The target is a DUF3800 domain-containing protein.

Target sequence: MPKRRVFIDETKAREYLLVAAIIPSHGTDRARQAMRTLLLRGQPRVHMKKESDSRRRKVLSVIAEIQPLVVIYRAGAPHRTDLIRREKCLRAIARDLLADGETHLFIETDETLIRRDRQCLVDALHGAAPTATYEHRTAAAEPLLSIPDAVAWAWARGGDWRRRIEGVVHTAVDV

Starting binder sequence: MRKIIVSLRLFYNPDSGNYYAEIELRPEGGGFTSFHLFRLDTSDPEEAEKISERKLEKLVKEFRERI

Computed backbone of the complex, before any changes:
């Protein structure tokens, strides 16, 4: 079993961010249960863009209790497209988080990007890691993918929203 | 029982002197995709095939338990 699991999500609303939430593998079941308790009846996933402010505050409070370790990867103006920004962020994640072979990575599924993500991660890792595992999942199937979604949303909004989760953000990295 | 679609690719990296196996698993009809990269610790293509096949068999068994 890998020592840690990493859950990533992309946001492009204000600046390009790829947000990585790191949780020790032994803590993921408890964290998943906590995220499931946030689901309303019939709701397939928590998605911050679609939540009320009251719900958003509750979601961020639960995430603060879970205490994931979050790294924010920022890609700015030097990169020509969001596809390139995504690639640079994924390469940085591979180097920083996957190279020791003790991390299982979870990426929210975008079916148009599965092959591109695969090529990017393979290229970044093939000379470095003895093994690497990653999966594309939906947040409906893997509730922990809502953590980077919520952190990305709150960070991008700034102000009080950012203050509510900045205690879990270890660093922000410019790629 | 849902079929598991697999992809196995071997490649050699001259910088490390090792073969690598890329293994992708996904359920037929969609869902999550699991991807695995292994350094096989060999420069012999026949040994690399044997090692990669053993790893594929183990991964398929584990993946079936998850779907």
């Amino acid at each position: 079993m890998p020592k840690r699991r990493v859950f990533i999500d992309e946001t492009k609303a204000r600046e390009y961010l790829l947000v990585a939430a790191i949780i020790p593998s032994h803590g993921t079941d408890r964290a998943r249960q906590a995220m499931r308790t946030l689901l309303l009846r019939g709701q397939p996933r928590v998605h911050m863009k679609k939540e009320s402010d009251s719900r958003r505050r509750k979601v961020l409070s639960v995430i603060a209790e879970i205490q994931p370790l979050v790294v924010i990867y920022r890609a700015g103006a030097p990169h020509r497209t969001d596809l390139i920004r995504r690639e640079k962020c994924l390469r940085a994640i591979a180097r920083d988080l996957l190279a020791d072979g003790e991390t299982h990575l979870f990426i929210e599924t975008d079916e148009t990007l599965i092959r591109r993500d695969r090529q990017c991660l393979v290229d970044a890792l093939h000379g470095a890691a003895p093994t690497a595992t990653y999966e594309h999942r939906t947040a409906a199937a893997e509730p922990l993918l809502s953590i980077p979604d919520a952190v990305a949303w709150a960070w991008a909004r700034g102000g009080d929203w950012r203050r509510r989760i900045e205690g879990v953000v270890h660093t922000a990295v410019d790629v | 029982m849902r079929k598991i679609i697999v992809s196995l690719r071997l490649f050699y990296n001259p910088d490390s002197g090792n073969y690598y196996a890329e293994i992708e698993l996904r359920p037929e009809g969609g869902g999550f995709t699991s991807f695995h990269l292994f350094r096989l610790d060999t420069s012999d293509p026949e040994e690399a095939e044997k090692i990669s096949e053993r790893k594929l068999e183990k991964l398929v068994k584990e993946f079936r338990e998850r779907i």

All structures and effects on binding described here are computational predictions, not experimental measurements.

## Trial 1: Positions 20, 33 and 35

Tyr20His/Thr33Ala/Phe35Glu ranked lower than the starting design, which remained the incumbent. The mutations made two aromatic strand positions more polar and trimmed a loop residue. The binder could not be placed reliably on the target before or after, so no contact explains the drop.

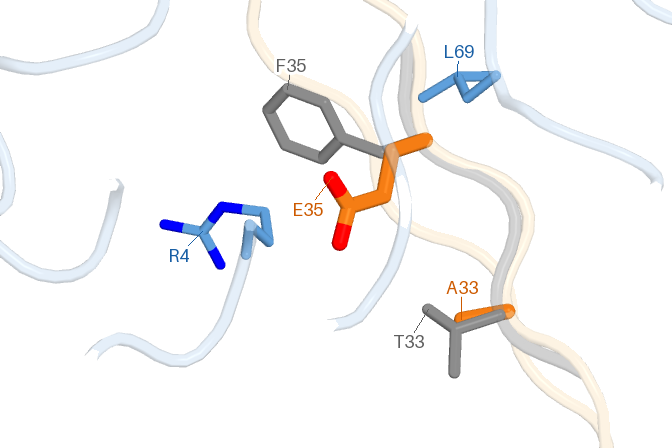
Phe35Glu and Thr33Ala near target Arg4 and Leu69, with the old binder laid onto the new pose, old side chains in gray, new ones in orange and target residues in blue. Each close-up shows one of several predicted models, with close polar atoms joined by dashes; only those that persist from model to model count as bonds in the text.

## Trial 2: Positions 13 and 35

The calculation disfavored Asn13Leu/Phe35Tyr, which put a hydrophobic residue in the binder's first strand and added a hydroxyl in its third. The pose stayed uncertain, leaving the cause unclear.

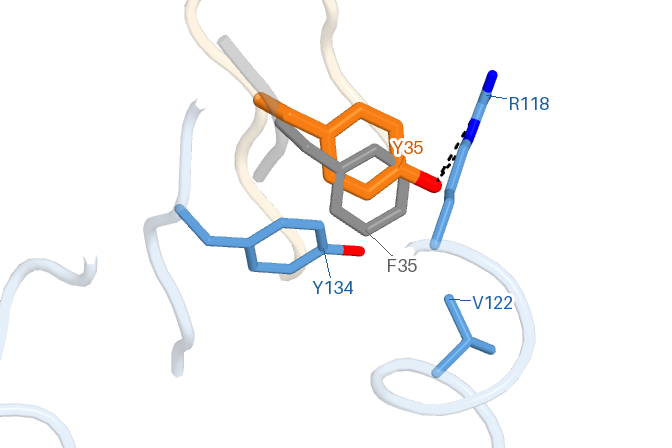
Phe35Tyr with target Arg118, Val122 and Tyr134.

## Trial 3: Positions 24, 37 and 39

Glu24Tyr/Leu37Phe/Arg39Leu was predicted to be harmful. It removed charges from the binder's strands and added hydrophobic surface, but still gave no dependable placement to interpret.

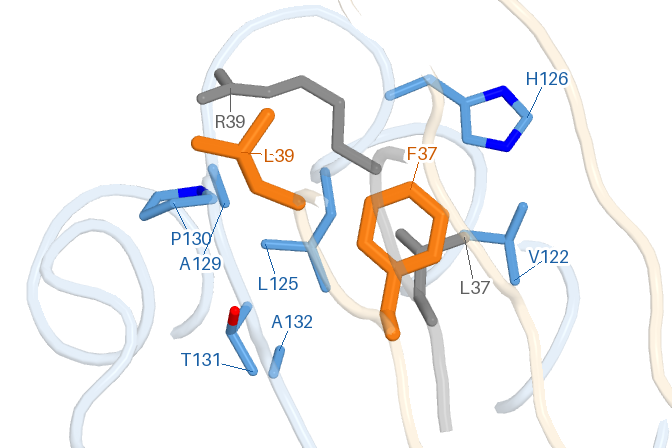
Leu37Phe and Arg39Leu beside target Val122, Leu125, His126 and Ala129 through Ala132.

## Trial 4: Positions 22 and 34

Glu22Leu/Ser34Thr ranked higher and became the incumbent. The binder now had a credible pose. Its Leu22, in the second strand, lay against Arg118 and Val122 of a target helix, while its Thr34, in the third, touched and hydrogen-bonded to Glu135 of a target strand.

Leucine suits both a valine and the aliphatic stem of an arginine, and threonine keeps serine's hydroxyl while favoring strand geometry. Either mutation could have helped settle the pose.

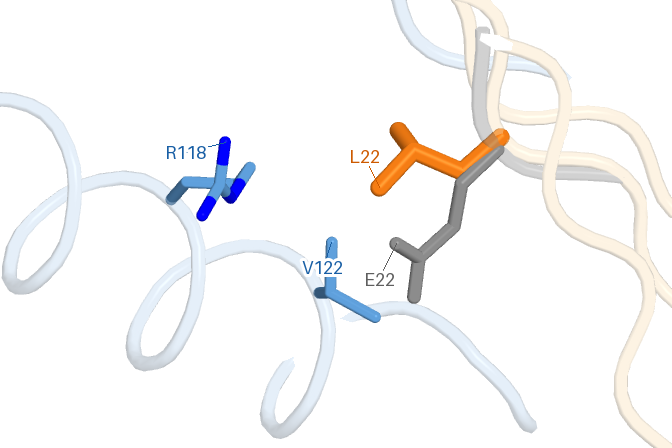
Glu22Leu with target Arg118 and Val122.

## Trial 5: Positions 31, 32 and 35

Gly31Lys/Phe32His/Phe35Asn was strongly favored by the calculation and was carried forward. In the binder's loop, Lys31 had no lasting target contact, like the glycine before it, and His32 rested against target Arg137 as phenylalanine had.

Binder Phe35 had touched target Ile114, Arg118 and Tyr134, pairing backbone to backbone with the last. Asn35 gave up the first two, kept its interactions with Tyr134 and added a hydrogen bond to that residue's backbone. Elsewhere, binder Leu37 gained target Leu121 and Val122, and binder Tyr20 reached Leu125, although some packing and the salt bridge from binder Glu24 to target Arg118 disappeared. A small amide may fit this strand edge better than a ring, but the loop mutations could also have contributed.

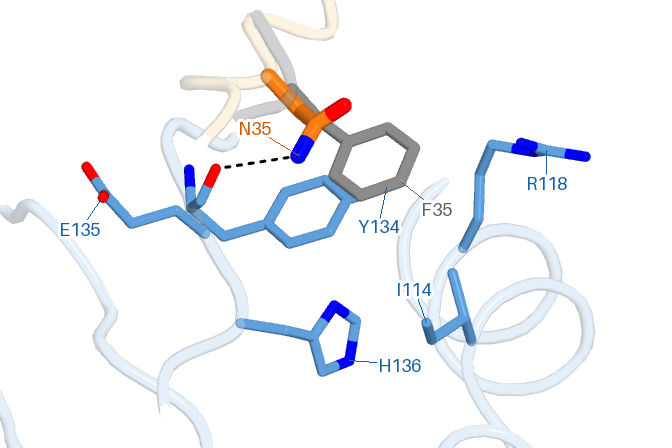
Phe35Asn among target Ile114, Arg118, Tyr134, Glu135 and His136.

## Trial 6: Positions 2, 33 and 35

Arg2Lys/Thr33Ser/Asn35Phe ranked below the incumbent. Binder position 2 still made no consistent contact, and position 33 still only grazed target Tyr134 and Glu135. The restored Phe35 kept the backbone pairing with target Tyr134 but lacked asparagine's extra hydrogen bond. New hydrogen bonds elsewhere, to target His126 and Thr131, did not offset the changes. This supports a preference for asparagine at 35 without isolating it.

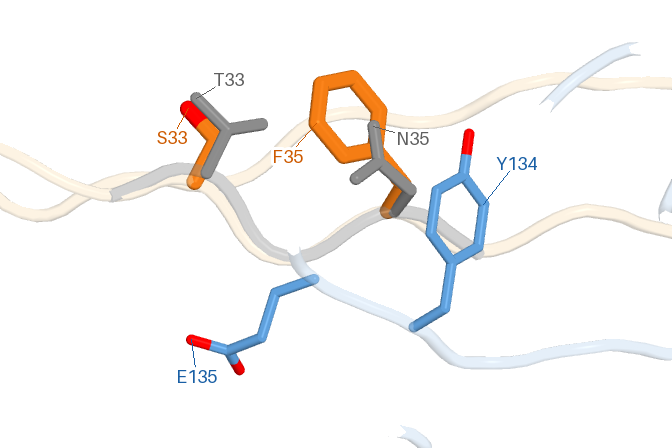
Asn35Phe and Thr33Ser beside target Tyr134 and Glu135.

## Trial 7: Positions 16, 33 and 37

Ser16Gln/Thr33His/Leu37Phe was disfavored. The pose shifted, with binder Gln16 bonding to the backbone of target Gly127 and binder His33 engaging Glu111, Ile114 and His136. Binder Phe37 kept target Val122 but traded leucine's packing against Leu121, Ala132 and Tyr134 for Leu125 and His126.

Meanwhile, binder Thr34 lost its hydrogen bond to target Glu135, and Asn35 its extra bond to Tyr134. The larger side chains may have gained their contacts by disturbing a strand that already fitted well.

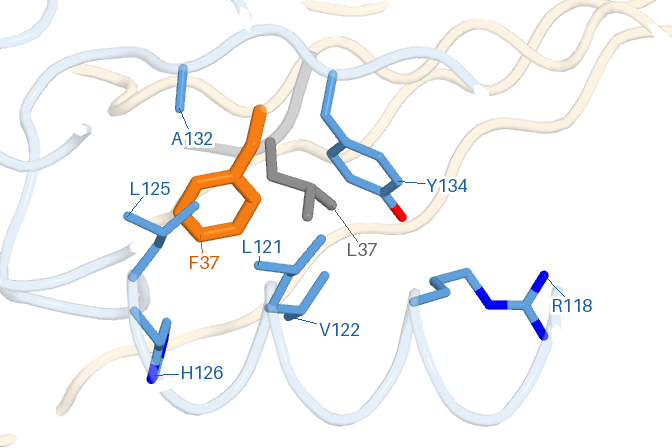
Leu37Phe among target residues including Leu121, Val122, Leu125, His126 and Tyr134.

## Trial 8: Positions 20, 37 and 39

Tyr20Trp/Leu37Thr/Arg39Ala ranked far lower. Binder Thr37 and Ala39 kept their backbone pairing with target Ala132 and Pro130, respectively, but nothing else. Leucine's hydrophobic contacts were gone, as were arginine's hydrogen bonds to the backbone of target Leu125 and Ala129. The ring at binder position 20 also moved from target Leu125 to His126 and Gly127. Strand pairing apparently needed the support of side chains long enough to reach the neighboring helix.

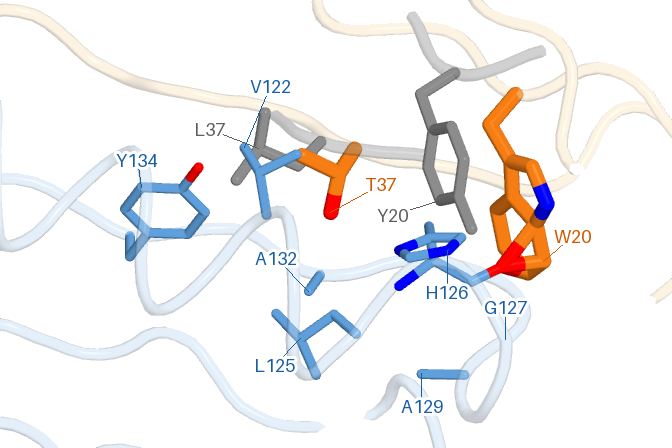
Leu37Thr and Tyr20Trp near target Val122, Leu125, His126, Gly127 and Ala132.

## Trial 9: Positions 11, 16 and 20

Phe11Val/Ser16Asn/Tyr20His was predicted to be very harmful. Binder Phe11 had leaned on target Val122, whereas the shorter valine only brushed His126. Binder His20 left target Leu125 for His126, whose backbone also bonded to binder Asn16, and binder Arg39 lost its bond to Leu125. Poorer hydrophobic cover of the target helix is a plausible cause.

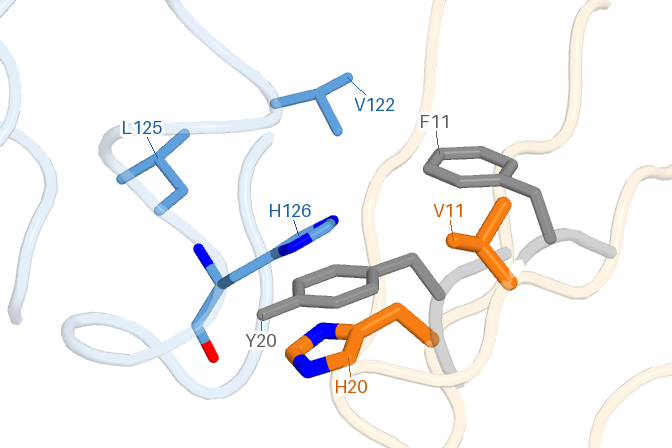
Tyr20His and Phe11Val with target Val122, Leu125 and His126.

## Trial 10: Positions 11, 32 and 39

The calculation strongly disfavored Phe11Leu/His32Tyr/Arg39Leu. Binder Leu11 still reached target Val122, and binder Tyr32 added Ala141 to its contact with Arg137. The evident loss was at binder position 39, where leucine held on to target Pro130 but could not reproduce the hydrogen bonds to Leu125 and Ala129. Arginine's long side chain can donate to carbonyls exposed where a helix ends, so its removal probably mattered, though it was not tested alone.

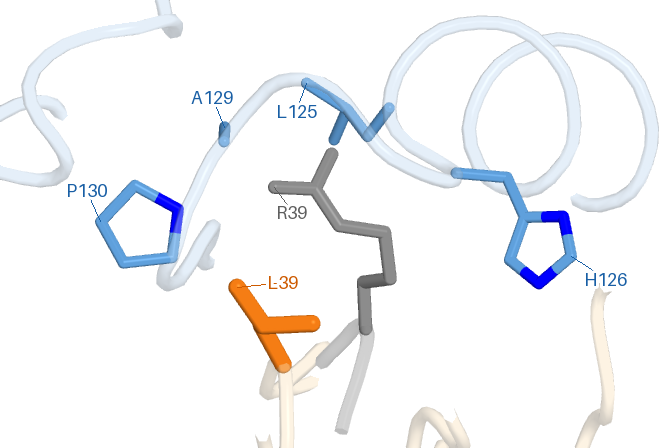
Arg39Leu beside target Leu125, His126, Ala129 and Pro130.

## Trial 11: Positions 37 and 38

With Leu37Asn/Phe38Leu, the design ranked much lower. Binder Leu38 touched target Thr131 as phenylalanine had. Binder Asn37 kept its backbone pairing but packed only against target Leu125, and binder Phe11, Tyr20 and Thr34 lost interactions too. Asparagine is close to leucine in size, which suggests that polarity was poorly tolerated in this hydrophobic patch.

The salt bridge between binder Glu24 and target Arg118 reappeared, as it had in trials 8 to 10, without rescuing any of these designs.

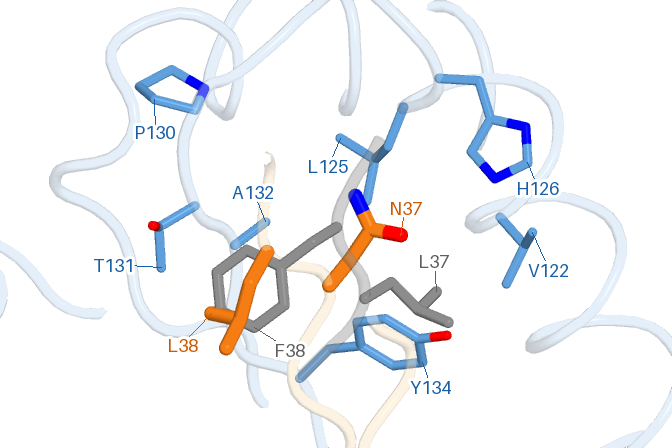
Leu37Asn and Phe38Leu near target Val122, Leu125, Thr131, Ala132 and Tyr134.

## Trial 12: Positions 9, 38 and 39

Arg9Met/Phe38Leu/Arg39Trp was predicted to be harmful. Binder Met9 removed a positive charge close to target Arg118 but found no stable partner, and Leu38 again touched target Thr131. Binder Trp39 spread over target Val122, Leu125 and Gly127 and kept a bond to Ala129, but lost the hydrogen bonds to Leu125 and Pro130. Binder Phe11 and Tyr20 also lost their former helix partners. The indole's packing seems to have been a poor exchange for these interactions.

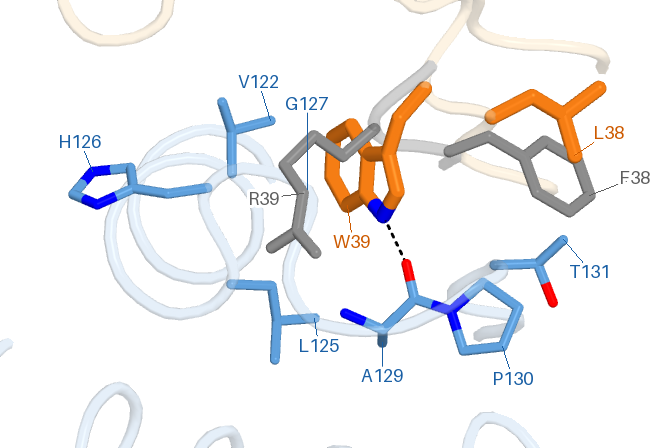
Arg39Trp and Phe38Leu with target Val122, Leu125, Gly127, Ala129, Pro130 and Thr131.

## Trial 13: Positions 9, 16 and 20

Arg9Glu/Ser16Tyr/Tyr20Phe was predicted to be helpful and replaced the incumbent from trial 5. Reversing the charge at binder position 9 turned a likely repulsion from target Arg118 into a salt bridge. Binder Tyr16 kept serine's contact with target His126 and was long enough to touch and hydrogen-bond to Asp123.

Binder Phe20, without the hydroxyl, sat against target Val122 instead of Leu125. Binder Leu37 took up Leu125 and a backbone bond to Thr131 while giving up its packing against Ala132 and Tyr134. Better charge matching and helix coverage are both reasonable explanations, but the mutations' shares cannot be separated.

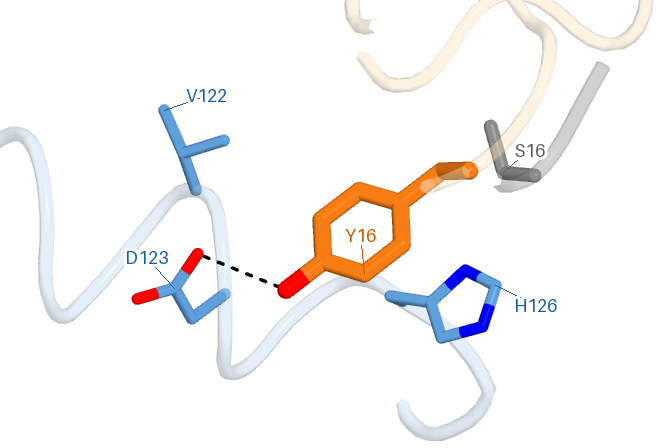
Ser16Tyr with target Val122, Asp123 and His126.

## Trial 14: Positions 20, 32 and 37

Phe20Glu/His32Arg/Leu37Met ranked far below the new incumbent. The old residues had touched the target helix at Leu121, Val122 and Leu125 and the strand at Arg137, but the mutant could no longer be positioned reliably. A carboxylate facing target Val122 may have been costly, although there are no trustworthy new contacts to confirm it.

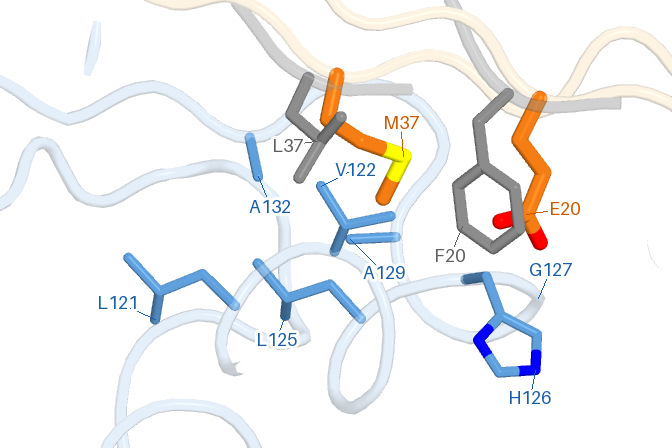
Leu37Met and Phe20Glu with target residues including Leu121, Val122, Leu125 and Ala132.

## Trial 15: Positions 16, 34 and 66

Tyr16Arg/Thr34Lys/Arg66Met was heavily disfavored. Binder Arg16 bonded to the backbone of target Gly127, abandoning Asp123 and His126. Binder Lys34 touched target Glu135 but, despite their opposite charges, formed no salt bridge to replace threonine's hydrogen bond. Its neighbors Asn35 and His36 also lost bonds, to target Tyr134 and Thr133. Position 66, in the binder's helix, lost only a marginal contact with target Met1, so the other two mutations are likelier causes.

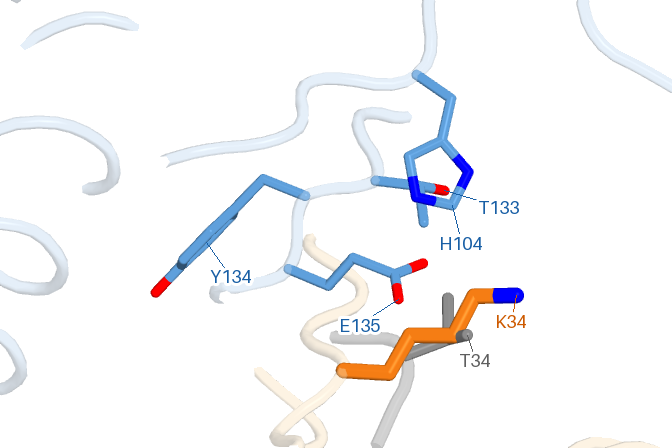
Thr34Lys beside target His104, Thr133, Tyr134 and Glu135.

## The final design

The design from trial 13 was the best overall, ranking far above the start with a confidently predicted interface. It carried Arg9Glu/Ser16Tyr/Tyr20Phe/Glu22Leu/Gly31Lys/Phe32His/Ser34Thr/Phe35Asn.

Final binder sequence: MRKIIVSLELFYNPDYGNYFALIELRPEGGKHTTNHLFRLDTSDPEEAEKISERKLEKLVKEFRERI

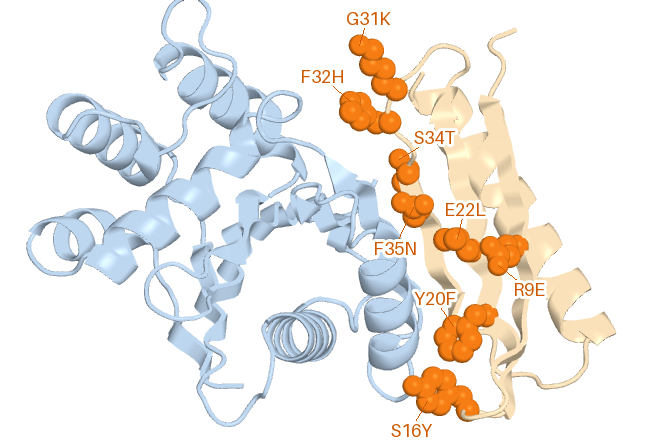
The final complex, with the target in pale blue, the binder in pale orange and side chains that differ from the start as orange spheres.

The predictions favor a binder strand that pairs with the target backbone, joining binder positions 35, 37 and 39 to target Tyr134, Ala132 and Pro130. Along it, they favor a small amide at 35, leucine at 37 for target Leu121, Val122 and Leu125, and arginine at 39 for the backbone at the helix end. Binder Thr34 and His36 add hydrogen bonds to target Glu135 and Thr133.

Against the target helix, the preferred binder had hydrophobic residues at 11, 20 and 22, an acid at 9 facing target Arg118, and tyrosine at 16 reaching target Asp123. Because mutations always came in groups, these individual preferences remain inferences. The calculations argue against polar or bulkier residues at 37, losing arginine at 39, shrinking 11, charging 20, and placing long basic side chains at 16 and 34.